Our target is a monooxygenase from Actinomycetes: MSADQPGPASGGPATFVNSFTLRTSPEEFEDVFAHTARFMERQPGFLGYTLVRHLEKPHSYVNIARWSDVAAFRAAVGQTDFRPHAEALRAISTSSSNLYLERHSAIGEAR

Our starting binder is a nanobody: EVQLVESGGGLVKPGGSLRLSCAASGFTFSDYLMAWFRQAPGKEREFVSAILSDGYTLYADSVKGRFTISRDNAKNSLYLQMNSLRAEDTAVYYCAADLNGGYYSDDSEFDVWGQGTLVTVSS

Structure prediction before any mutation:
Amino acid sequence: MSADQPGPASGGPATFVNSFTLRTSPEEFEDVFAHTARFMERQPGFLGYTLVRHLEKPHSYVNIARWSDVAAFRAAVGQTDFRPHAEALRAISTSSSNLYLERHSAIGEAR
Amino acid sequence: EVQLVESGGGLVKPGGSLRLSCAASGFTFSDYLMAWFRQAPGKEREFVSAILSDGYTLYADSVKGRFTISRDNAKNSLYLQMNSLRAEDTAVYYCAADLNGGYYSDDSEFDVWGQGTLVTVSS
């Protein structure tokens, strides 16, 4: 099968959003998350992430990560080397995740 | 049949030590994340400690430096060494396994639980 054969469109960049409720302190969670982030930063197609904490609920976090496409995200999380990271996050938090196709984005103009 | 059976609970004075054990059967023990939780009367079950399939350990802040989790994959056993025990450590302690978990899954609860072992810290 030729690489130029059309298949279902995968769309452009994808955004992964994962909401966490912590079982441990914010400090411990952020340390564990940083280890996972360093793994993801090396993966093909990783574009960047922002981890945010709720203004009023210190045990409520959201990770917003951008990937070049859905396939790149799925390849990264499907690696055996990702499993310890998934285990660590599940031990210290509950979470809910969704994967989105990017439609519009903009960077604000700085003066 | 997948089973987790805790043992080693009992009555201990403040400052004392106790070692909990959890015997696992019915699954490939070495492949999975294992954890200890506890539940005091009238409170929600809370995380105590976990040990990952690769041996890395995690602890709740309230027990760091006092409790040590370990596993013996040859014996299909999980342990919790509890030192410098305090009255607030009084609880039923549960062994748990995460056989169906994954980072991308919305199933965030551990899926296999023991029946628990009671630890009472009292003078």

The site centres on the target's helical stretch from Phe82 to Ile92, flanked by a strand from Thr94 to Ser97 and a loop carrying Arg23. All structures and outcomes here are computed predictions, plausible but untested by experiment. Numbering runs sequentially along each chain, with no antibody scheme, and each variant is compared with the template, the best design so far.

We begin in CDR1, where adding Leu33Tyr to the binder should make binding far weaker. Leucine rests against the target's Glu87 and Ala91, whereas the tyrosine variant has no reliable placement. The larger ring may not fit against the helix.

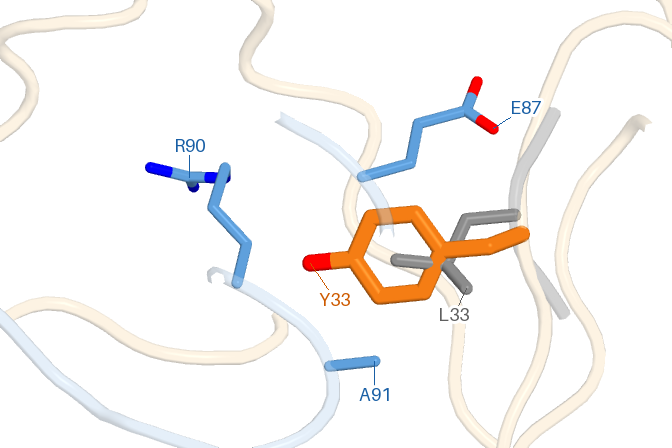
Leu33Tyr with target Glu87, Arg90 and Ala91, showing the old side chain in gray, the new in orange and target residues in blue. Throughout, dashed lines are the polar contacts of just the one model drawn; the text follows the consensus of the predictions, so the two can differ.

Following Asp54Ile, in CDR2, predicted affinity is maintained. Aspartate only grazes the target's Pro84, and isoleucine settles against it, while binder Tyr103 loses target Leu89. The trade brings no clear benefit, so aspartate stays.

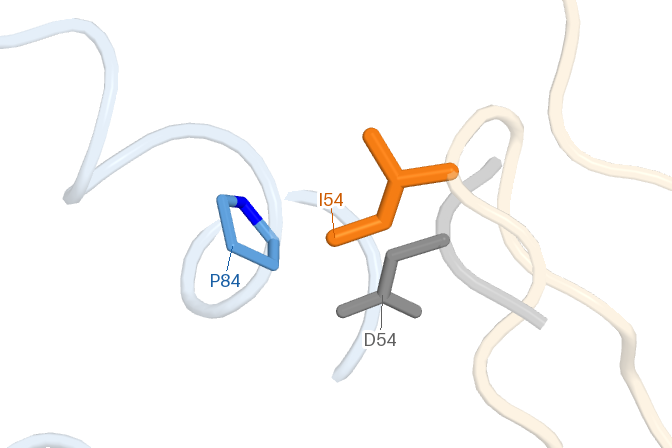
Asp54Ile with target Pro84.

A quick look at Tyr103Gly, in CDR3: it seems neutral for modelled binding. The ring lies against the target's Phe16, Phe82, Ala86 and Leu89, while glycine just brushes Ala86. Binder Phe110 gains target Ala91, but that hardly explains why so large a loss is tolerated.

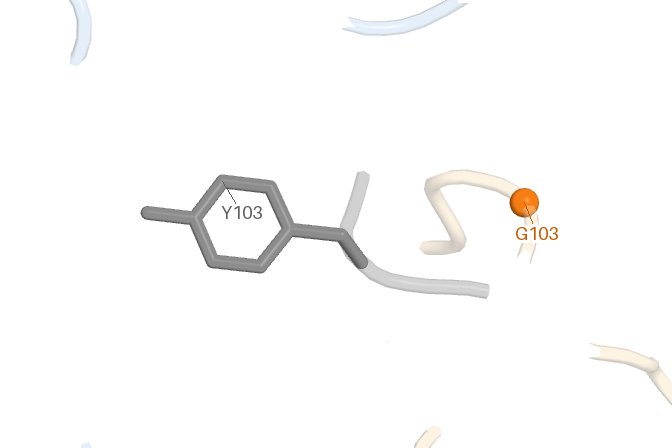
Tyr103Gly, with the old binder laid onto the new pose and no target residue close enough to draw.

Adding Tyr32Pro and Ser53Arg together should make binding far weaker. Binder Tyr32 has no persistent partner, but Ser53, in CDR2, hydrogen-bonds to the target's Glu87 through both backbone and side chain. The variant cannot be placed with confidence. Proline could distort CDR1, or arginine could crowd Glu87 despite its complementary charge; we cannot separate the two.

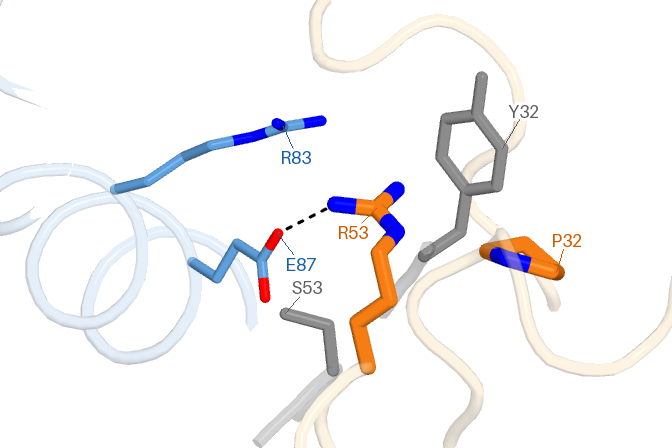
Tyr32Pro and Ser53Arg with target Arg83 and Glu87.

With Leu52Pro, in CDR2, computed affinity holds steady. Proline keeps leucine's contacts with the target's Glu87 and Ala88, suggesting that a compact side chain is enough. Elsewhere, binder Asp54 gains target Pro84 and binder Tyr103 loses target Leu89.

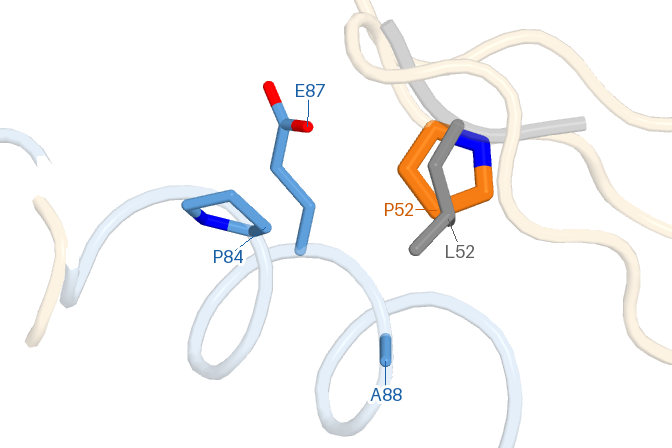
Leu52Pro with target Pro84, Glu87 and Ala88.

Now Ser53Asn: it seems to hurt predicted binding badly. Where serine bonds to the target's Glu87, asparagine yields no dependable complex. Asparagine can donate hydrogen bonds too, so I infer that serine's small size and geometry matter, which also fits the arginine variant.

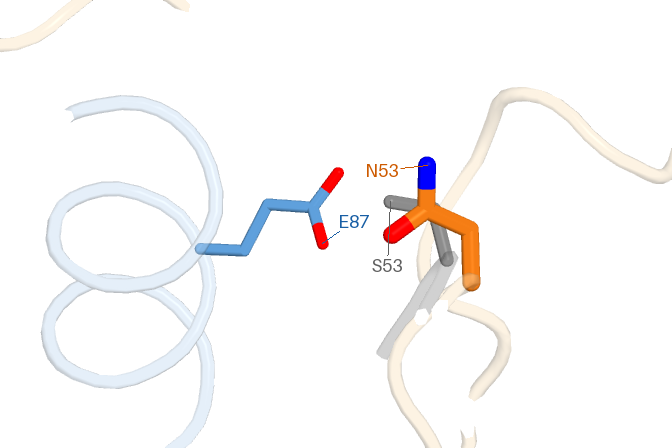
Ser53Asn with target Glu87, the variant laid onto the earlier design's pose.

Introducing Tyr32Asn and Leu52Thr together should make binding tighter. Asn32 comes just within reach of the target's Arg83 and Glu87, and Thr52 retains target Glu87 and Ala88. Binder Leu33 gains target Arg90, and binder Asp54 gains target Pro84. In CDR3, Tyr103 loses target Leu89 and Tyr104 loses a backbone hydrogen bond to target Ser97. Smaller side chains may let CDR1 and CDR2 settle against the helix, though neither substitution can take the credit alone. This becomes the template.

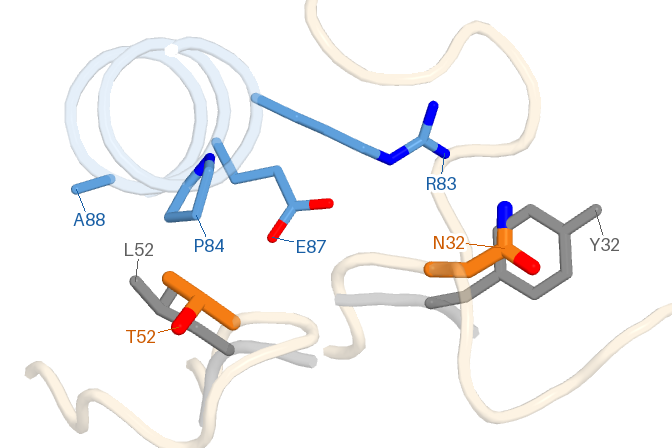
Tyr32Asn and Leu52Thr with target Arg83, Pro84, Glu87 and Ala88.

After Ser108Tyr and Phe110Glu, both in CDR3, predicted affinity falls sharply. In the template, Ser108 skims the target's Arg23, Arg90, Thr94 and Ser95, and Phe110 leans on target Arg23 and Ala91. The variant finds no convincing binding position. Added bulk at 108, a charge replacing the ring at 110, or both could be responsible.

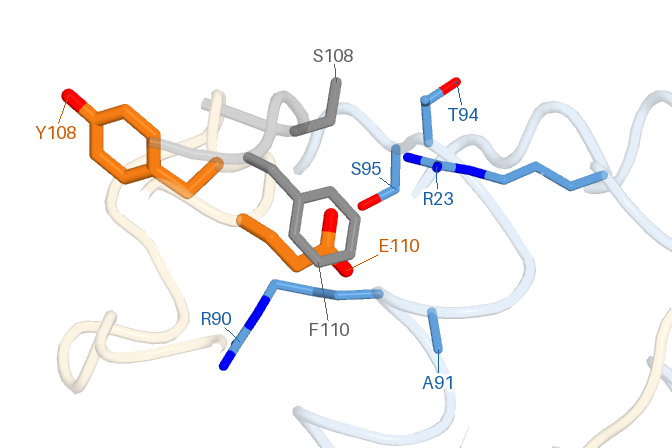
Ser108Tyr and Phe110Glu with target Arg23, Arg90, Ala91, Thr94 and Ser95.

On to Gly102Tyr, in CDR3: modelled binding seems unaffected. Glycine lightly touches the target's Arg90, while tyrosine lies against target Arg83, and the backbones of binder Gly101 and Tyr103 gain hydrogen bonds to Arg90. The contacts do not explain the lack of benefit, and glycine stays.

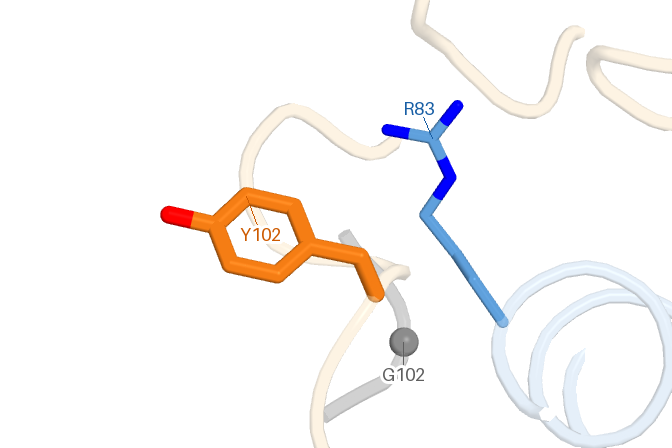
Gly102Tyr with target Arg83, the old binder laid onto the new pose.

Adding Asn100Lys to CDR3 should tighten binding. Asparagine has no lasting contact, whereas lysine lies against the target's Arg90, even though both are positive. Hydrogen bonds also appear from the binder's Gly101 backbone to target Arg83, its Tyr103 backbone to target Arg90, and its Tyr104 to target Ser97. Packing by lysine's long hydrocarbon stem, together with these bonds, may outweigh the repulsion. We carry Lys100 into the template.

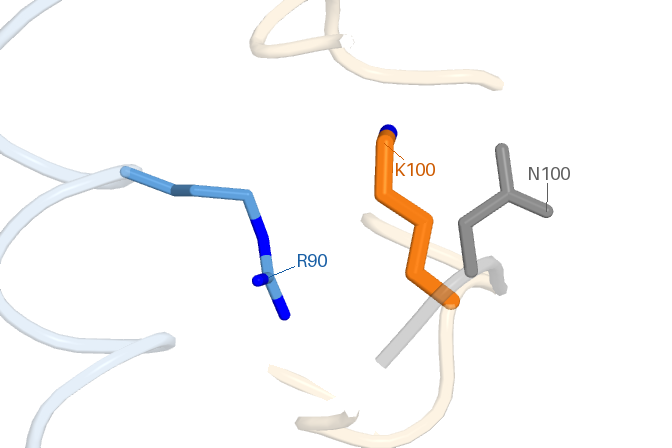
Asn100Lys with target Arg90.

Following Ser108Gly, expected affinity is unchanged. The backbone hydrogen bond to the target's Arg23 survives, while packing against target Thr94 goes. Binder Asp106 gains target Ser96, and binder Gly101 loses its bond to target Arg83. The serine side chain appears dispensable, but removing it gains nothing.

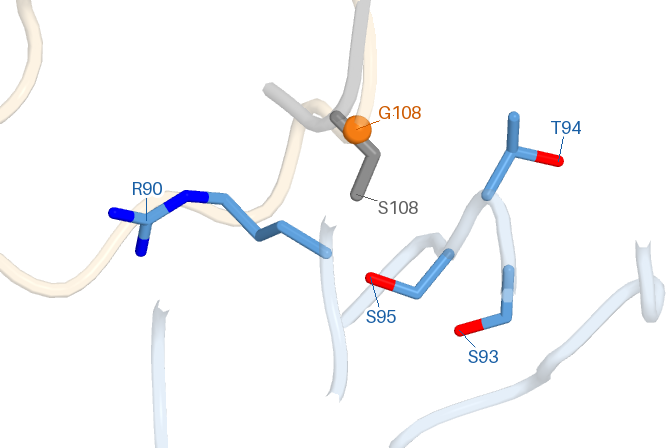
Ser108Gly with target Arg90, Ser93, Thr94 and Ser95.

Back in CDR2, Asp54Glu seems to hurt predicted binding. Aspartate sits against the target's Pro84, near the like charge of target Glu87, and glutamate only grazes both. Since isoleucine touches Pro84 and is tolerated on the starting design, the lost packing is a plausible cause.

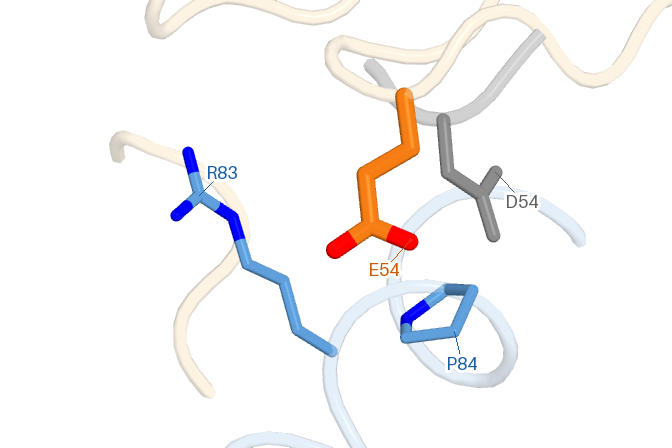
Asp54Glu with target Arg83 and Pro84.

Putting Tyr56Asn into CDR2 should leave binding much the same. Tyrosine rests on the target's Ala88, and asparagine makes no consistent contact, so that interaction probably contributes little. The template keeps tyrosine.

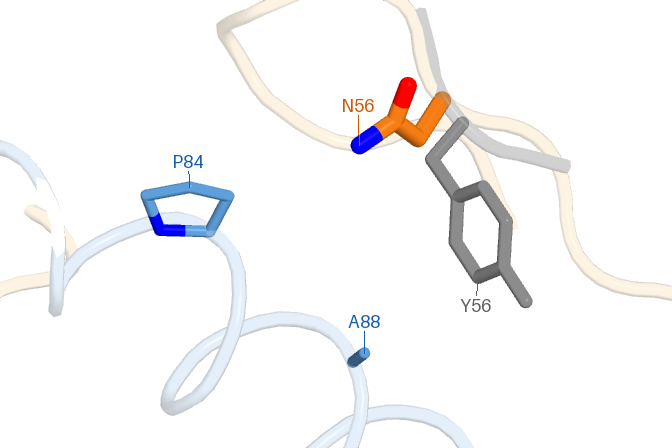
Tyr56Asn with target Pro84 and Ala88.

With Thr52Pro, predicted affinity is maintained. Threonine in this template contacts the target's Glu87; proline contacts both Glu87 and Ala88, and the charge of binder Lys100 is no longer close to target Arg90. Position 52 again looks tolerant, and threonine stays.

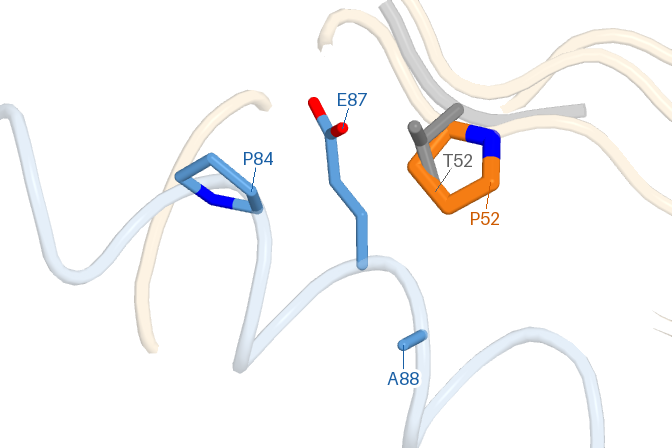
Thr52Pro with target Pro84, Glu87 and Ala88.

Consider Tyr104Leu with Ser108Gly: the pair seems neutral for computed binding. Tyr104 touches the target's Phe16, Val77 and Phe82 and hydrogen-bonds to its Ser97, while leucine keeps only Phe82. Gly108 again holds target Arg23 and gives up Thr94. Binder Gly101 switches its backbone bond from target Arg83 to Arg90, and binder Lys100's charge moves away from Arg90, which may offset the losses. We keep neither substitution.

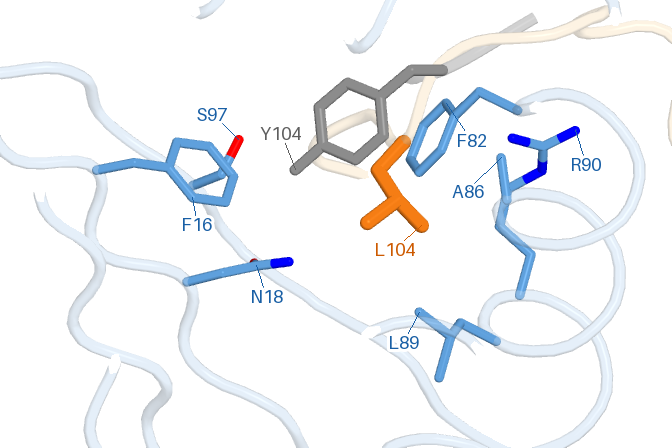
Tyr104Leu with target Phe16, Asn18, Phe82, Ala86, Leu89, Arg90 and Ser97.

Adding Tyr103Asp should make little difference to binding. Here tyrosine lies on the target's Gly78 and bonds through its backbone to target Arg90. Aspartate scarcely reaches Arg90, and binder Gly101 loses its bond to target Arg83. As with glycine earlier, the ring seems unnecessary, though it remains in the template.

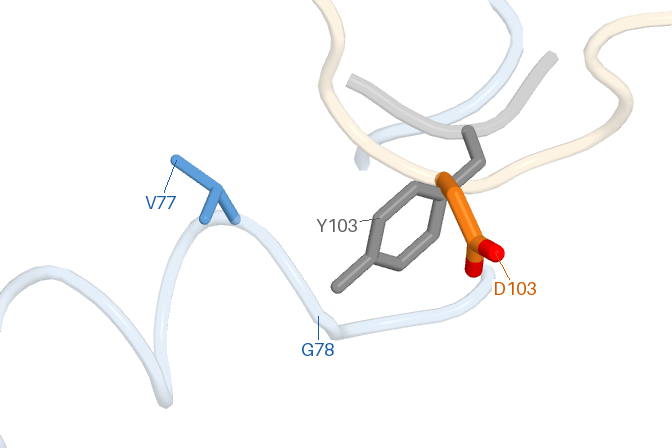
Tyr103Asp with target Val77 and Gly78.

Following Gly101Trp, in CDR3, predicted affinity increases. Glycine offers a backbone hydrogen bond to the target's Arg83, whereas tryptophan lies against both Thr80 and Arg83. A broad aromatic ring suits an arginine's flat, charged end, which may explain the gain. The loop's other contacts shift too: binder Asp98 packs against target Arg90, binder Gly102 takes over Tyr103's backbone bond to it, and binder Lys100's charge moves away from it. Binder Tyr103 replaces Tyr104 on target Phe16. This is our new template.

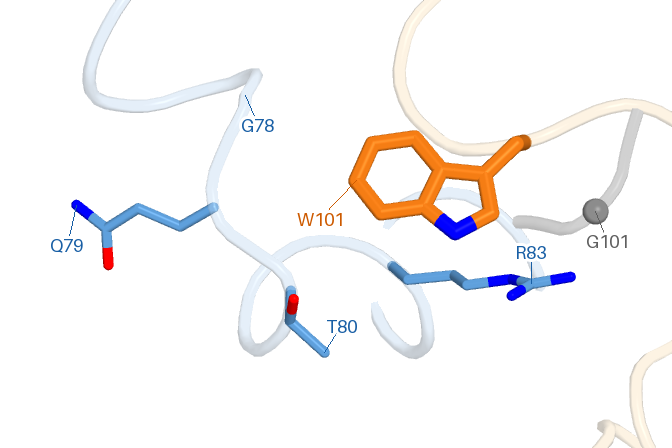
Gly101Trp with target Gly78, Gln79, Thr80 and Arg83.

Turning to Glu109Tyr, in CDR3: it seems to hurt modelled binding severely. Glutamate has no regular partner on the target, while tyrosine meets the target's Arg90 and Thr94 and hydrogen-bonds to its Ser95. However, binder Asp98 and Lys100 lose their packing against Arg90, and binder Tyr103 loses a hydrogen bond to target Ser97. The new ring may displace interactions worth more than its own.

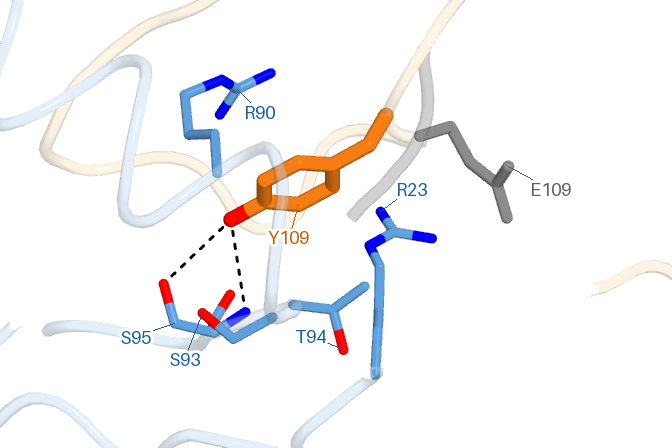
Glu109Tyr with target Arg23, Arg90, Ser93, Thr94 and Ser95.

The best design overall carries Tyr32Asn, Leu52Thr, Asn100Lys and Gly101Trp: EVQLVESGGGLVKPGGSLRLSCAASGFTFSDNLMAWFRQAPGKEREFVSAITSDGYTLYADSVKGRFTISRDNAKNSLYLQMNSLRAEDTAVYYCAADLKWGYYSDDSEFDVWGQGTLVTVSS

It is predicted to bind far better than the start, although confidence in its modelled interface is only moderate.

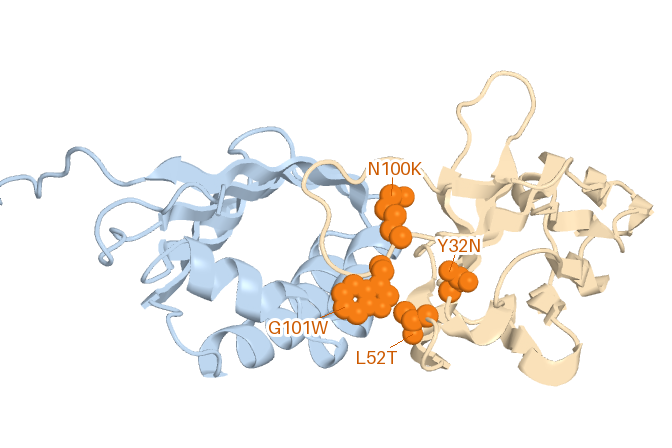
The whole final complex, with the target pale blue, the binder pale orange and side chains that differ from the start as orange spheres.

So what does this target want? Along its helix, the predictions favor a close fit: binder Ser53 bonding to target Glu87, an aliphatic Leu33 beside it, and a residue at 54 that rests on target Pro84. Smaller polar residues at binder positions 32 and 52 are favored as a pair. The target's Arg90 is surrounded by salt bridges from binder Asp98 and Asp107 and by the long side chain of Lys100, while target Thr80 and Arg83 suit a large aromatic at binder position 101. The binder's Phe37, Phe47 and Phe110 cover target Arg23, its Leu58 meets target Ala88 and Ile92, and its Ser105 and Asp107 backbones pair with the target strand, though none of these is tested alone.

The predictions tolerate the substitutions tried at binder positions 56, 102, 103 and 104. They argue against enlarging Leu33 or Ser53, lengthening Asp54 to glutamate, placing tyrosine at 109, or combining Ser108Tyr with Phe110Glu. Above all, they favor additions that leave the binder's hold on the target's Glu87 and Arg90 intact.